# Shaping a nanobody against a DUF6522 protein

The target is a DUF6522 family protein from Roseobacteraceae, possibly a single domain of it. Its binding site combines strands, which offer backbone hydrogen bonds and several charged side chains, with an adjoining, largely nonpolar helical patch.

Target sequence: MKLSLANGQVTVDGADLAPLLAMEPDGLRRKMRDGDVRILSETGEGDDAGRQRVTFWTKQWRVRLTCDAEGVVVKQSRARIGP

Starting nanobody: QVQLVESGGGSVQAGGSLRLSCAASGNISNVRVMGWFRQAPGKEREGVAALFIVGRIPYYADSVKGRFTVSLDNAKNTVYLQMNSLKPEDTALYYCAAIAWYWDSPSGKVIITQYWGQGTQVTVSA

The two are predicted to dock like this:
Amino acid sequence: MKLSLANGQVTVDGADLAPLLAMEPDGLRRKMRDGDVRILSETGEGDDAGRQRVTFWTKQWRVRLTCDAEGVVVKQSRARIGP
Amino acid sequence: QVQLVESGGGSVQAGGSLRLSCAASGNISNVRVMGWFRQAPGKEREGVAALFIVGRIPYYADSVKGRFTVSLDNAKNTVYLQMNSLKPEDTALYYCAAIAWYWDSPSGKVIITQYWGQGTQVTVSA
Repeated sequence: MKLSLANGQVTVDGADLAPLLAMEPDGLRRKMRDGDVRILSETGEGDDAGRQRVTFWTKQWRVRLTCDAEGVVVKQSRARIGP
Repeated sequence: QVQLVESGGGSVQAGGSLRLSCAASGNISNVRVMGWFRQAPGKEREGVAALFIVGRIPYYADSVKGRFTVSLDNAKNTVYLQMNSLKPEDTALYYCAAIAWYWDSPSGKVIITQYWGQGTQVTVSA
């Protein structure tokens, strides 16, 4: 999985992200429209210098992706946080 | 396209209080989070507090819970950080940050943009 990192932006394919949140891309689009997805983006520090970490929340899941400077995901975690 | 202007930094003795402000302007329609990071000399930049604008849901680093409060004035597009019971360890350059995101329907991609202010210095003396 690879993120695009350009012009101060992080871009994630909906087709790649949606399965990690246990839904199809159109379902993710609707949840984002409805304000049911929360996102944080963070730059890495120390051993993760030059890396970017992005966290996605729905009511049910937290997905965390860490990528290198080229956007290649090097760490991935997923936790169920609701029913 | 989003400009962030911080104010309210300064010097204070331990146990004191400061209130930081960050005014957002420009194309702010997709901004979903406003918050604060800090960087002390010789240390890594760390998240301090954030506010998810929908629902006004705050997030705090463990080191500041109970002492710092993040809040938002929608009419002024301004986020505040109230810092109480300040410690010398809180000395840092404090940055305002904003995160915007949306679904780009033509491409099917999630676009996430992070914006930064210039920073405002907070110094807490023993």

Nothing here is measured: all structures and effects on binding are a model's predictions. Numbering is sequential along each chain, and residues belong to the binder unless marked as the target's. The binder's third variable loop, CDR3, makes most of the starting contacts, with help from the second, CDR2.

## CDR3 on the strands and helix

Round 1 changes Trp103 to Phe, Ile112 to Tyr and Thr113 to Asp, which likely leaves complex formation about the same. Tyr112 keeps the backbone bond to target Val10 but trades target Phe56 for Leu40 and Ser41. Asp113 still hydrogen-bonds to target Gln9, while Phe103 covers less of the helical patch. The starting design stays.

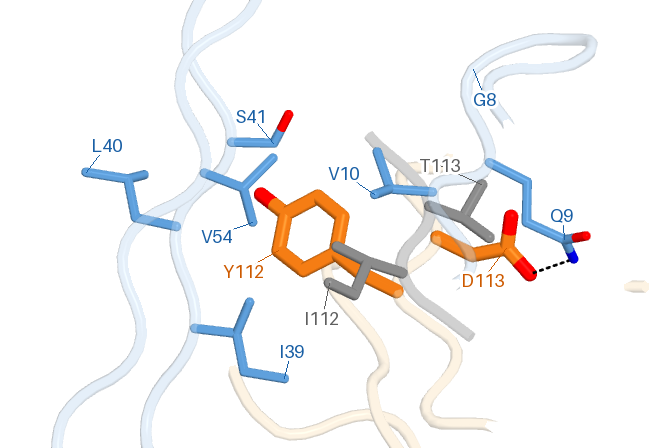
Ile112 to Tyr and Thr113 to Asp near target Gln9, Val10 and Ser41, with old side chains gray, new ones orange and target residues blue. In every panel, a dashed line is a polar contact in that particular model; some don't hold up in repeat predictions, and the text doesn't count them.

In round 2, with Ala100 to Ser, Trp103 to Phe and Gln114 to Thr, the nanobody is predicted to bind more tightly. Phe103 gives up target Gly14 and Pro25 but retains Leu28, Arg29 and Met32, so one ring appears sufficient. Thr114 gains a backbone bond to target Gly8, which glutamine only grazed, and Ser100 makes no lasting contact. Credit cannot be divided, and all three changes carry forward.

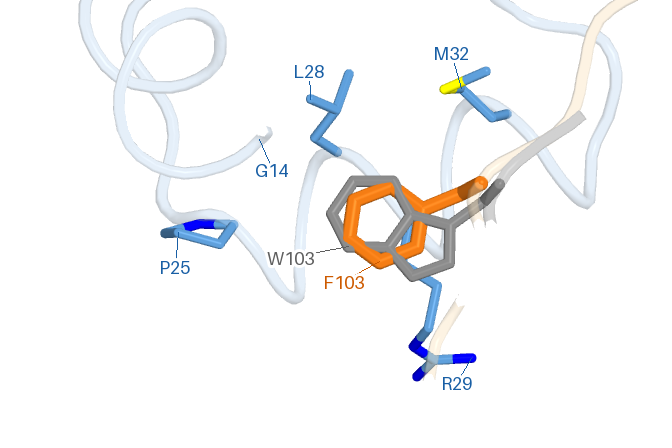
Trp103 to Phe beside target Pro25, Leu28, Arg29 and Met32.

## CDR2 around target Arg38

Round 3 tries Phe52 to Glu, Gly108 to Ser and Lys109 to Arg. Relative to the best design so far, these weaken the modelled association and are dropped. Glu52 forms a salt bridge with target Arg38 but loses the ring's packing against Ile39 and Trp57. Arg109 touches target Asp13 without lysine's salt bridge. The new charge pair may not repay these losses.

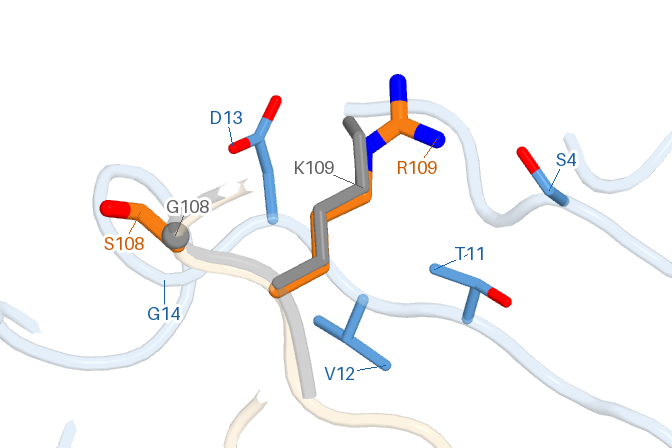
Lys109 to Arg and Gly108 to Ser near target Thr11, Asp13 and Gly14.

With Phe52 to Tyr, Ile57 to Arg and Tyr102 to Leu, the round 4 binder is expected to grip the target worse, and is set aside. Arg57 replaces packing against target Arg38 with a nearby positive charge, a plausible source of repulsion. Tyr52 hydrogen-bonds to target Ile39's backbone but loses target Trp57. Position 102 remains peripheral.

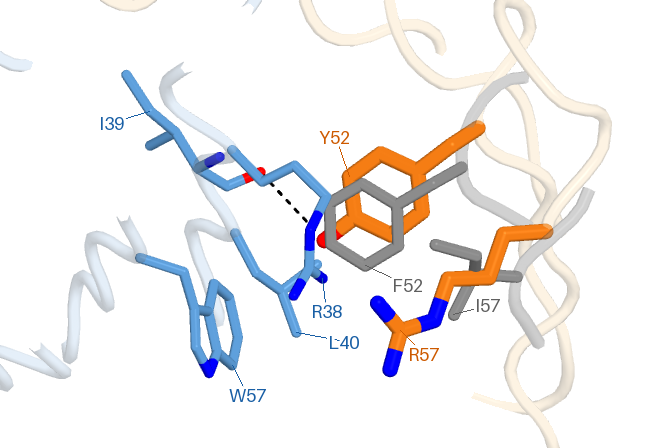
Phe52 to Tyr and Ile57 to Arg near target Arg38, Ile39 and Trp57.

## The nonpolar surface around target Met32 and Ile39

Round 5 combines Phe52 to Gln, Phe103 to Pro, Ile112 to Glu and Thr113 to Arg. For this binder, the set greatly hinders predicted binding and is discarded. No reliable bound structure emerges, so the new contacts are unknown. Removing two rings and placing a charge where isoleucine met target Val10, Ile39 and Phe56 could both be costly.

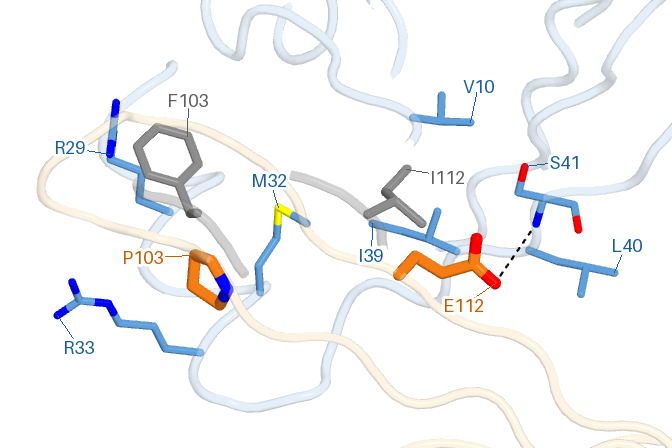
Ile112 to Glu and Phe103 to Pro, with target Val10, Arg29, Met32 and Ile39.

Round 6 changes Val33 to Thr, Phe52 to Ile, Trp101 to Asn and Ile111 to Leu, which likely disfavors complex formation strongly. Asn101 reaches only target Ile39, whereas tryptophan also spanned Met32 and Arg38. Ile52 keeps target Arg38 but loses Ile39 and Trp57. Lost aromatic surface is a reasonable explanation, and nothing is kept.

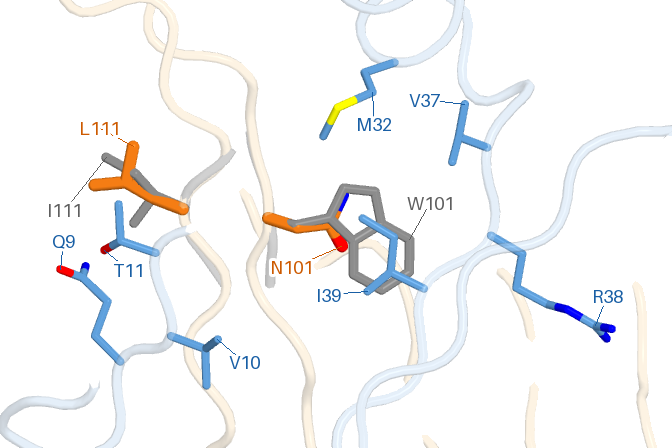
Trp101 to Asn and Ile111 to Leu near target Gln9, Met32, Arg38 and Ile39.

With Phe103 to Met, Thr113 to Phe and Thr114 to Asn in round 7, the nanobody is predicted to bind more loosely. Met103 and Asn114 preserve their predecessors' contacts, but Phe113 has no hydroxyl and loses the hydrogen bond to target Gln9. That loss, or methionine's greater flexibility, may contribute. The changes are dropped.

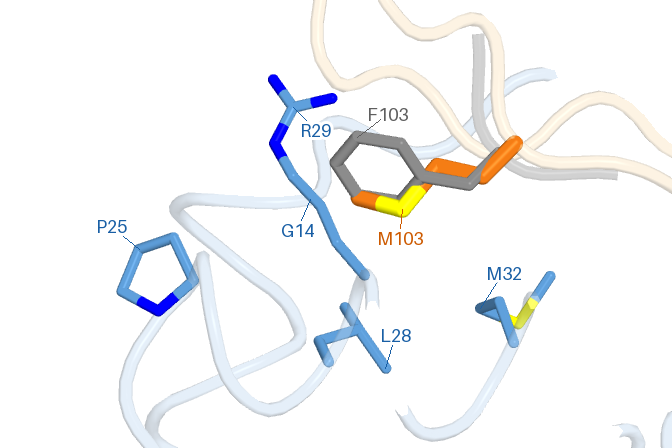
Phe103 to Met beside target Leu28, Arg29 and Met32.

## The strand from target Gln9 to Asp13 and its surroundings

Round 8 tries Phe52 to Trp, Lys109 to Phe and Thr114 to Gln. Relative to the best design so far, these weaken the computed association and are not kept. Phe109 lies against target Thr11 and Asp13 but cannot form lysine's salt bridge. Trp52 exchanges packing against target Ile39 for a hydrogen bond to its backbone, while Gln114 retains the bond to target Gly8.

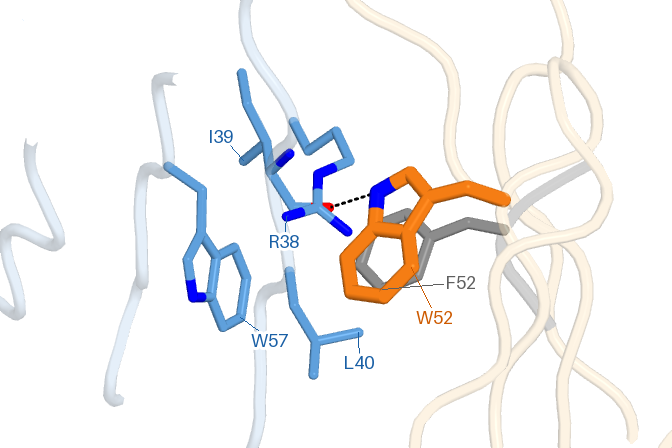
Phe52 to Trp near target Arg38, Ile39 and Trp57.

With Phe103 to Tyr, Gly108 to Ala and Ile111 to Arg, the round 9 binder is expected to grip about the same. Tyr103 covers the same helical patch, Ala108 keeps the backbone bond to target Gly14, and Arg111 touches target Thr11 as well as Gln9. These positions seem to allow some variety, but the round 2 design stays.

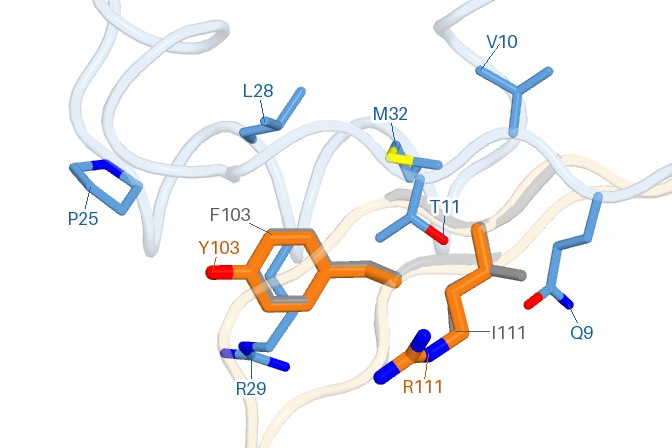
Phe103 to Tyr and Ile111 to Arg near target Gln9, Thr11, Leu28 and Met32.

Round 10 brings Phe103 to Glu, Lys109 to Ile and Val110 to Ala. Together they severely hinder predicted binding and are discarded. The binder cannot be placed with confidence, so any explanation rests on the old contacts. Glutamate would put a charge beside target Leu28 and Met32, alanine offers that methionine less surface, and isoleucine cannot bridge to target Asp13.

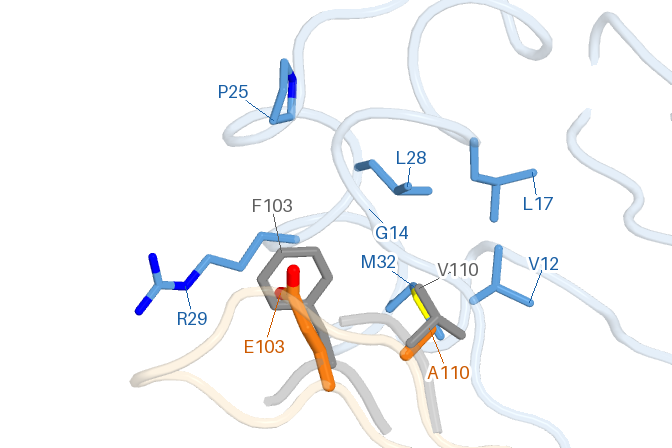
Val110 to Ala and Phe103 to Glu, with target Val12, Leu28 and Met32.

## The loops flanking target Arg38

Round 11 changes Ile57 to Asp, Trp101 to Ile, Lys109 to Tyr and Thr113 to Glu, which likely disfavors complex formation by a wide margin. Asp57 gains a salt bridge with target Arg38, but Ile101 loses target Met32 and Arg38. The salt bridge to target Asp13 and hydrogen bond to target Gln9 also disappear. These losses apparently outweigh the gain, and nothing carries forward.

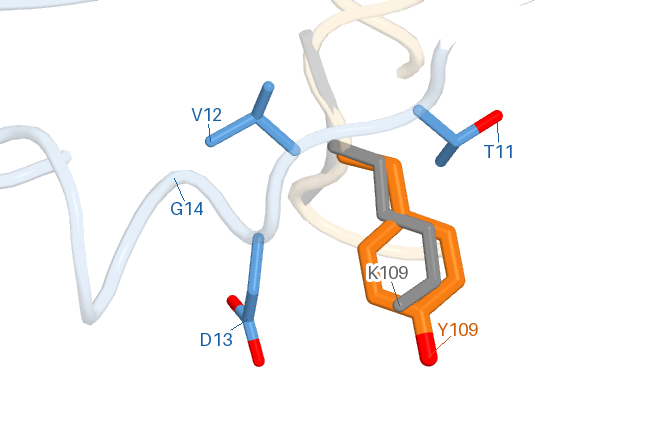
Lys109 to Tyr beside target Thr11 and Asp13.

Given Val33 to Ile, Phe52 to Asn, Phe103 to Tyr and Ile111 to Val in round 12, the nanobody is predicted to bind far more loosely. Ile33 reaches target Arg38, but Asn52 holds none of phenylalanine's contacts. Since Tyr103 and Val111 keep the existing contacts, suspicion falls on the missing ring at 52. The set is dropped.

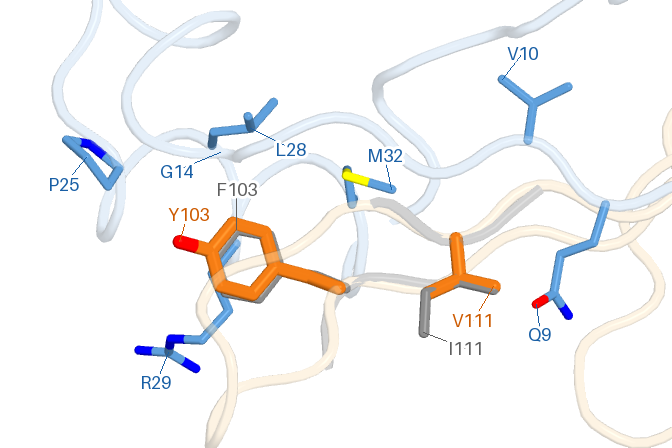
Phe103 to Tyr and Ile111 to Val near target Gln9, Leu28, Arg29 and Met32.

## Along target Val37 to Ser41

Round 13 tries Trp101 to Tyr, Lys109 to Asn and Ile112 to Tyr. Relative to the best design so far, these strengthen the modelled association, and all are kept. Tyr101 loses target Met32 but hydrogen-bonds to the backbone of target Val37 and Ile39. Tyr112 packs as in round 1 and now also bonds to target Ser41's backbone. These bonds may compensate for Asn109 losing the salt bridge.

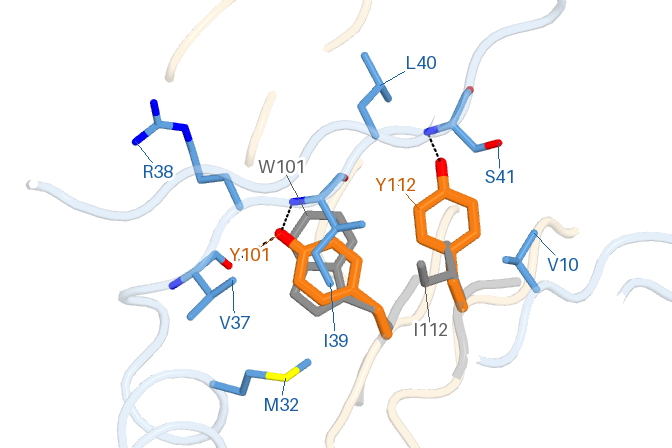
Ile112 to Tyr and Trp101 to Tyr near target Val37, Ile39 and Ser41.

With Arg32 to Phe, Tyr101 to Phe and Tyr112 to Ile, the round 14 binder is expected to grip much worse, and is set aside. Both hydroxyls go, along with the bonds to target Val37, Ile39 and Ser41, suggesting that these bonds matter. Phe101 also loses target Arg38. Binder position 32 has little contact before or after.

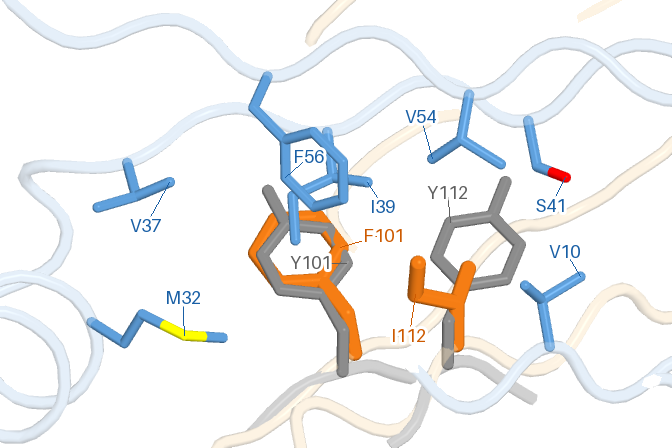
Tyr112 to Ile and Tyr101 to Phe near target Val37, Ile39, Ser41 and Phe56.

Round 15 combines Val33 to Ala, Tyr101 to Trp, Tyr102 to Gln and Asn109 to Lys. For this binder, the set helps predicted binding and carries forward. Trp101 gives up tyrosine's hydrogen bonds but recovers target Met32, and Lys109 restores the bridge to target Asp13, now alongside Tyr112. Ala33 and Gln102 scarcely engage the target, so contacts do not explain any part they play. Elsewhere, Val54 gains target Gly35 and Tyr59 gains target Trp57.

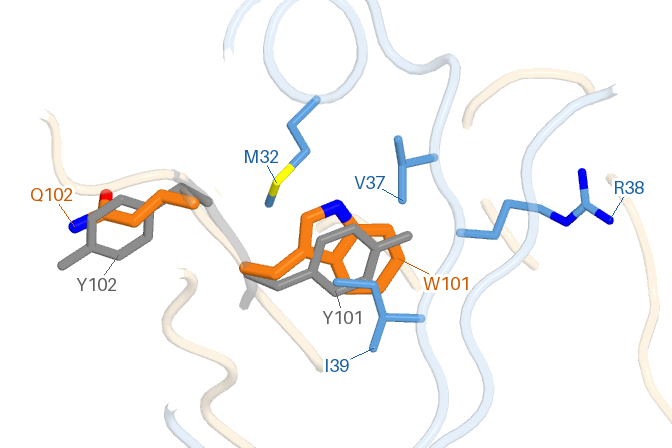
Tyr101 to Trp and Tyr102 to Gln beside target Met32, Arg38 and Ile39.

Round 16 changes Met34 to Arg, Val54 to Lys and Tyr112 to Ile, which likely disfavors complex formation. Lys54 adds a salt bridge with target Asp36, but Ile112 returns to target Phe56 and abandons Leu40 and Ser41, including the hydrogen bond. That may be the cost, though Arg34, with no stable target contact, could disturb the nanobody itself. None is kept.

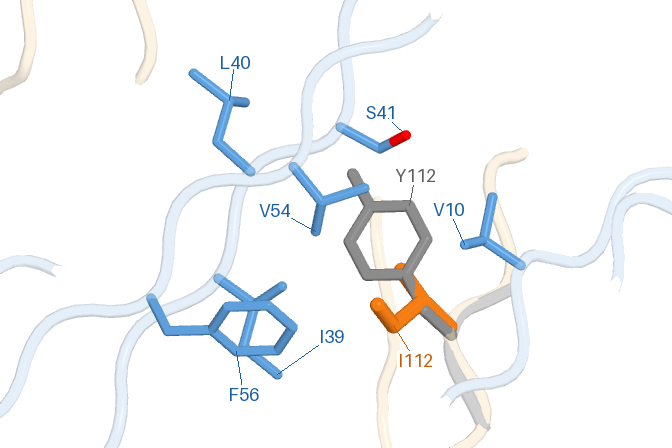
Tyr112 to Ile near target Val10, Leu40, Ser41 and Phe56.

## The whole interface

The best design overall comes from round 15. It has a confidently modelled interface and is predicted to bind far better than the start, from which it differs by Ala33, Ser100, Gln102, Phe103, Tyr112 and Thr114.

Final nanobody: QVQLVESGGGSVQAGGSLRLSCAASGNISNVRAMGWFRQAPGKEREGVAALFIVGRIPYYADSVKGRFTVSLDNAKNTVYLQMNSLKPEDTALYYCAAISWQFDSPSGKVIYTTYWGQGTQVTVSA

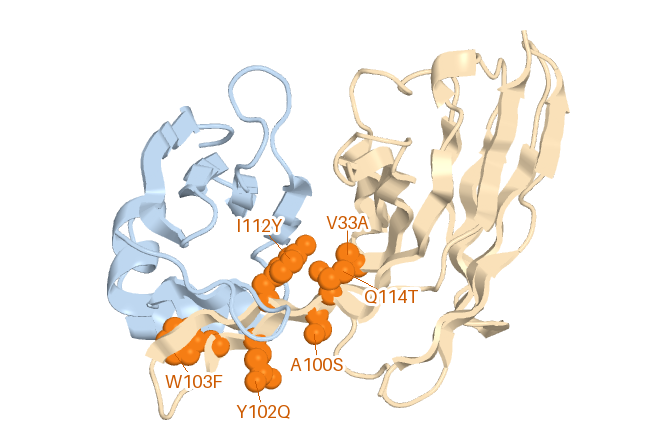
The final complex, with the target pale blue, the binder pale orange and side chains that differ from the start as orange spheres.

The predictions favor a CDR3 whose backbone at 108, 110 and 112 pairs with target Gly14, Val12 and Val10, supported by aromatic side chains. Because every round changes several residues, each individual preference is an inference. Position 112 appears best served by tyrosine, which both packs and bonds to target Ser41's backbone. Position 101 suits tryptophan, or a hydrogen-bonding tyrosine, over target Arg38 and Ile39, while 103 suits an aromatic ring on the helical patch. Phenylalanine is favored at 52, where every replacement comes in a design predicted to be weaker. Lys109 facing target Asp13 and Thr113 facing target Gln9 look useful, though replaceable.

The predictions discourage stripping rings from 52, 101 or 103, putting glutamate on the nonpolar surfaces at 103 or 112, and setting a positive charge beside target Arg38. Trading established packing and hydrogen bonds for a new salt bridge from CDR2 is consistently disfavored.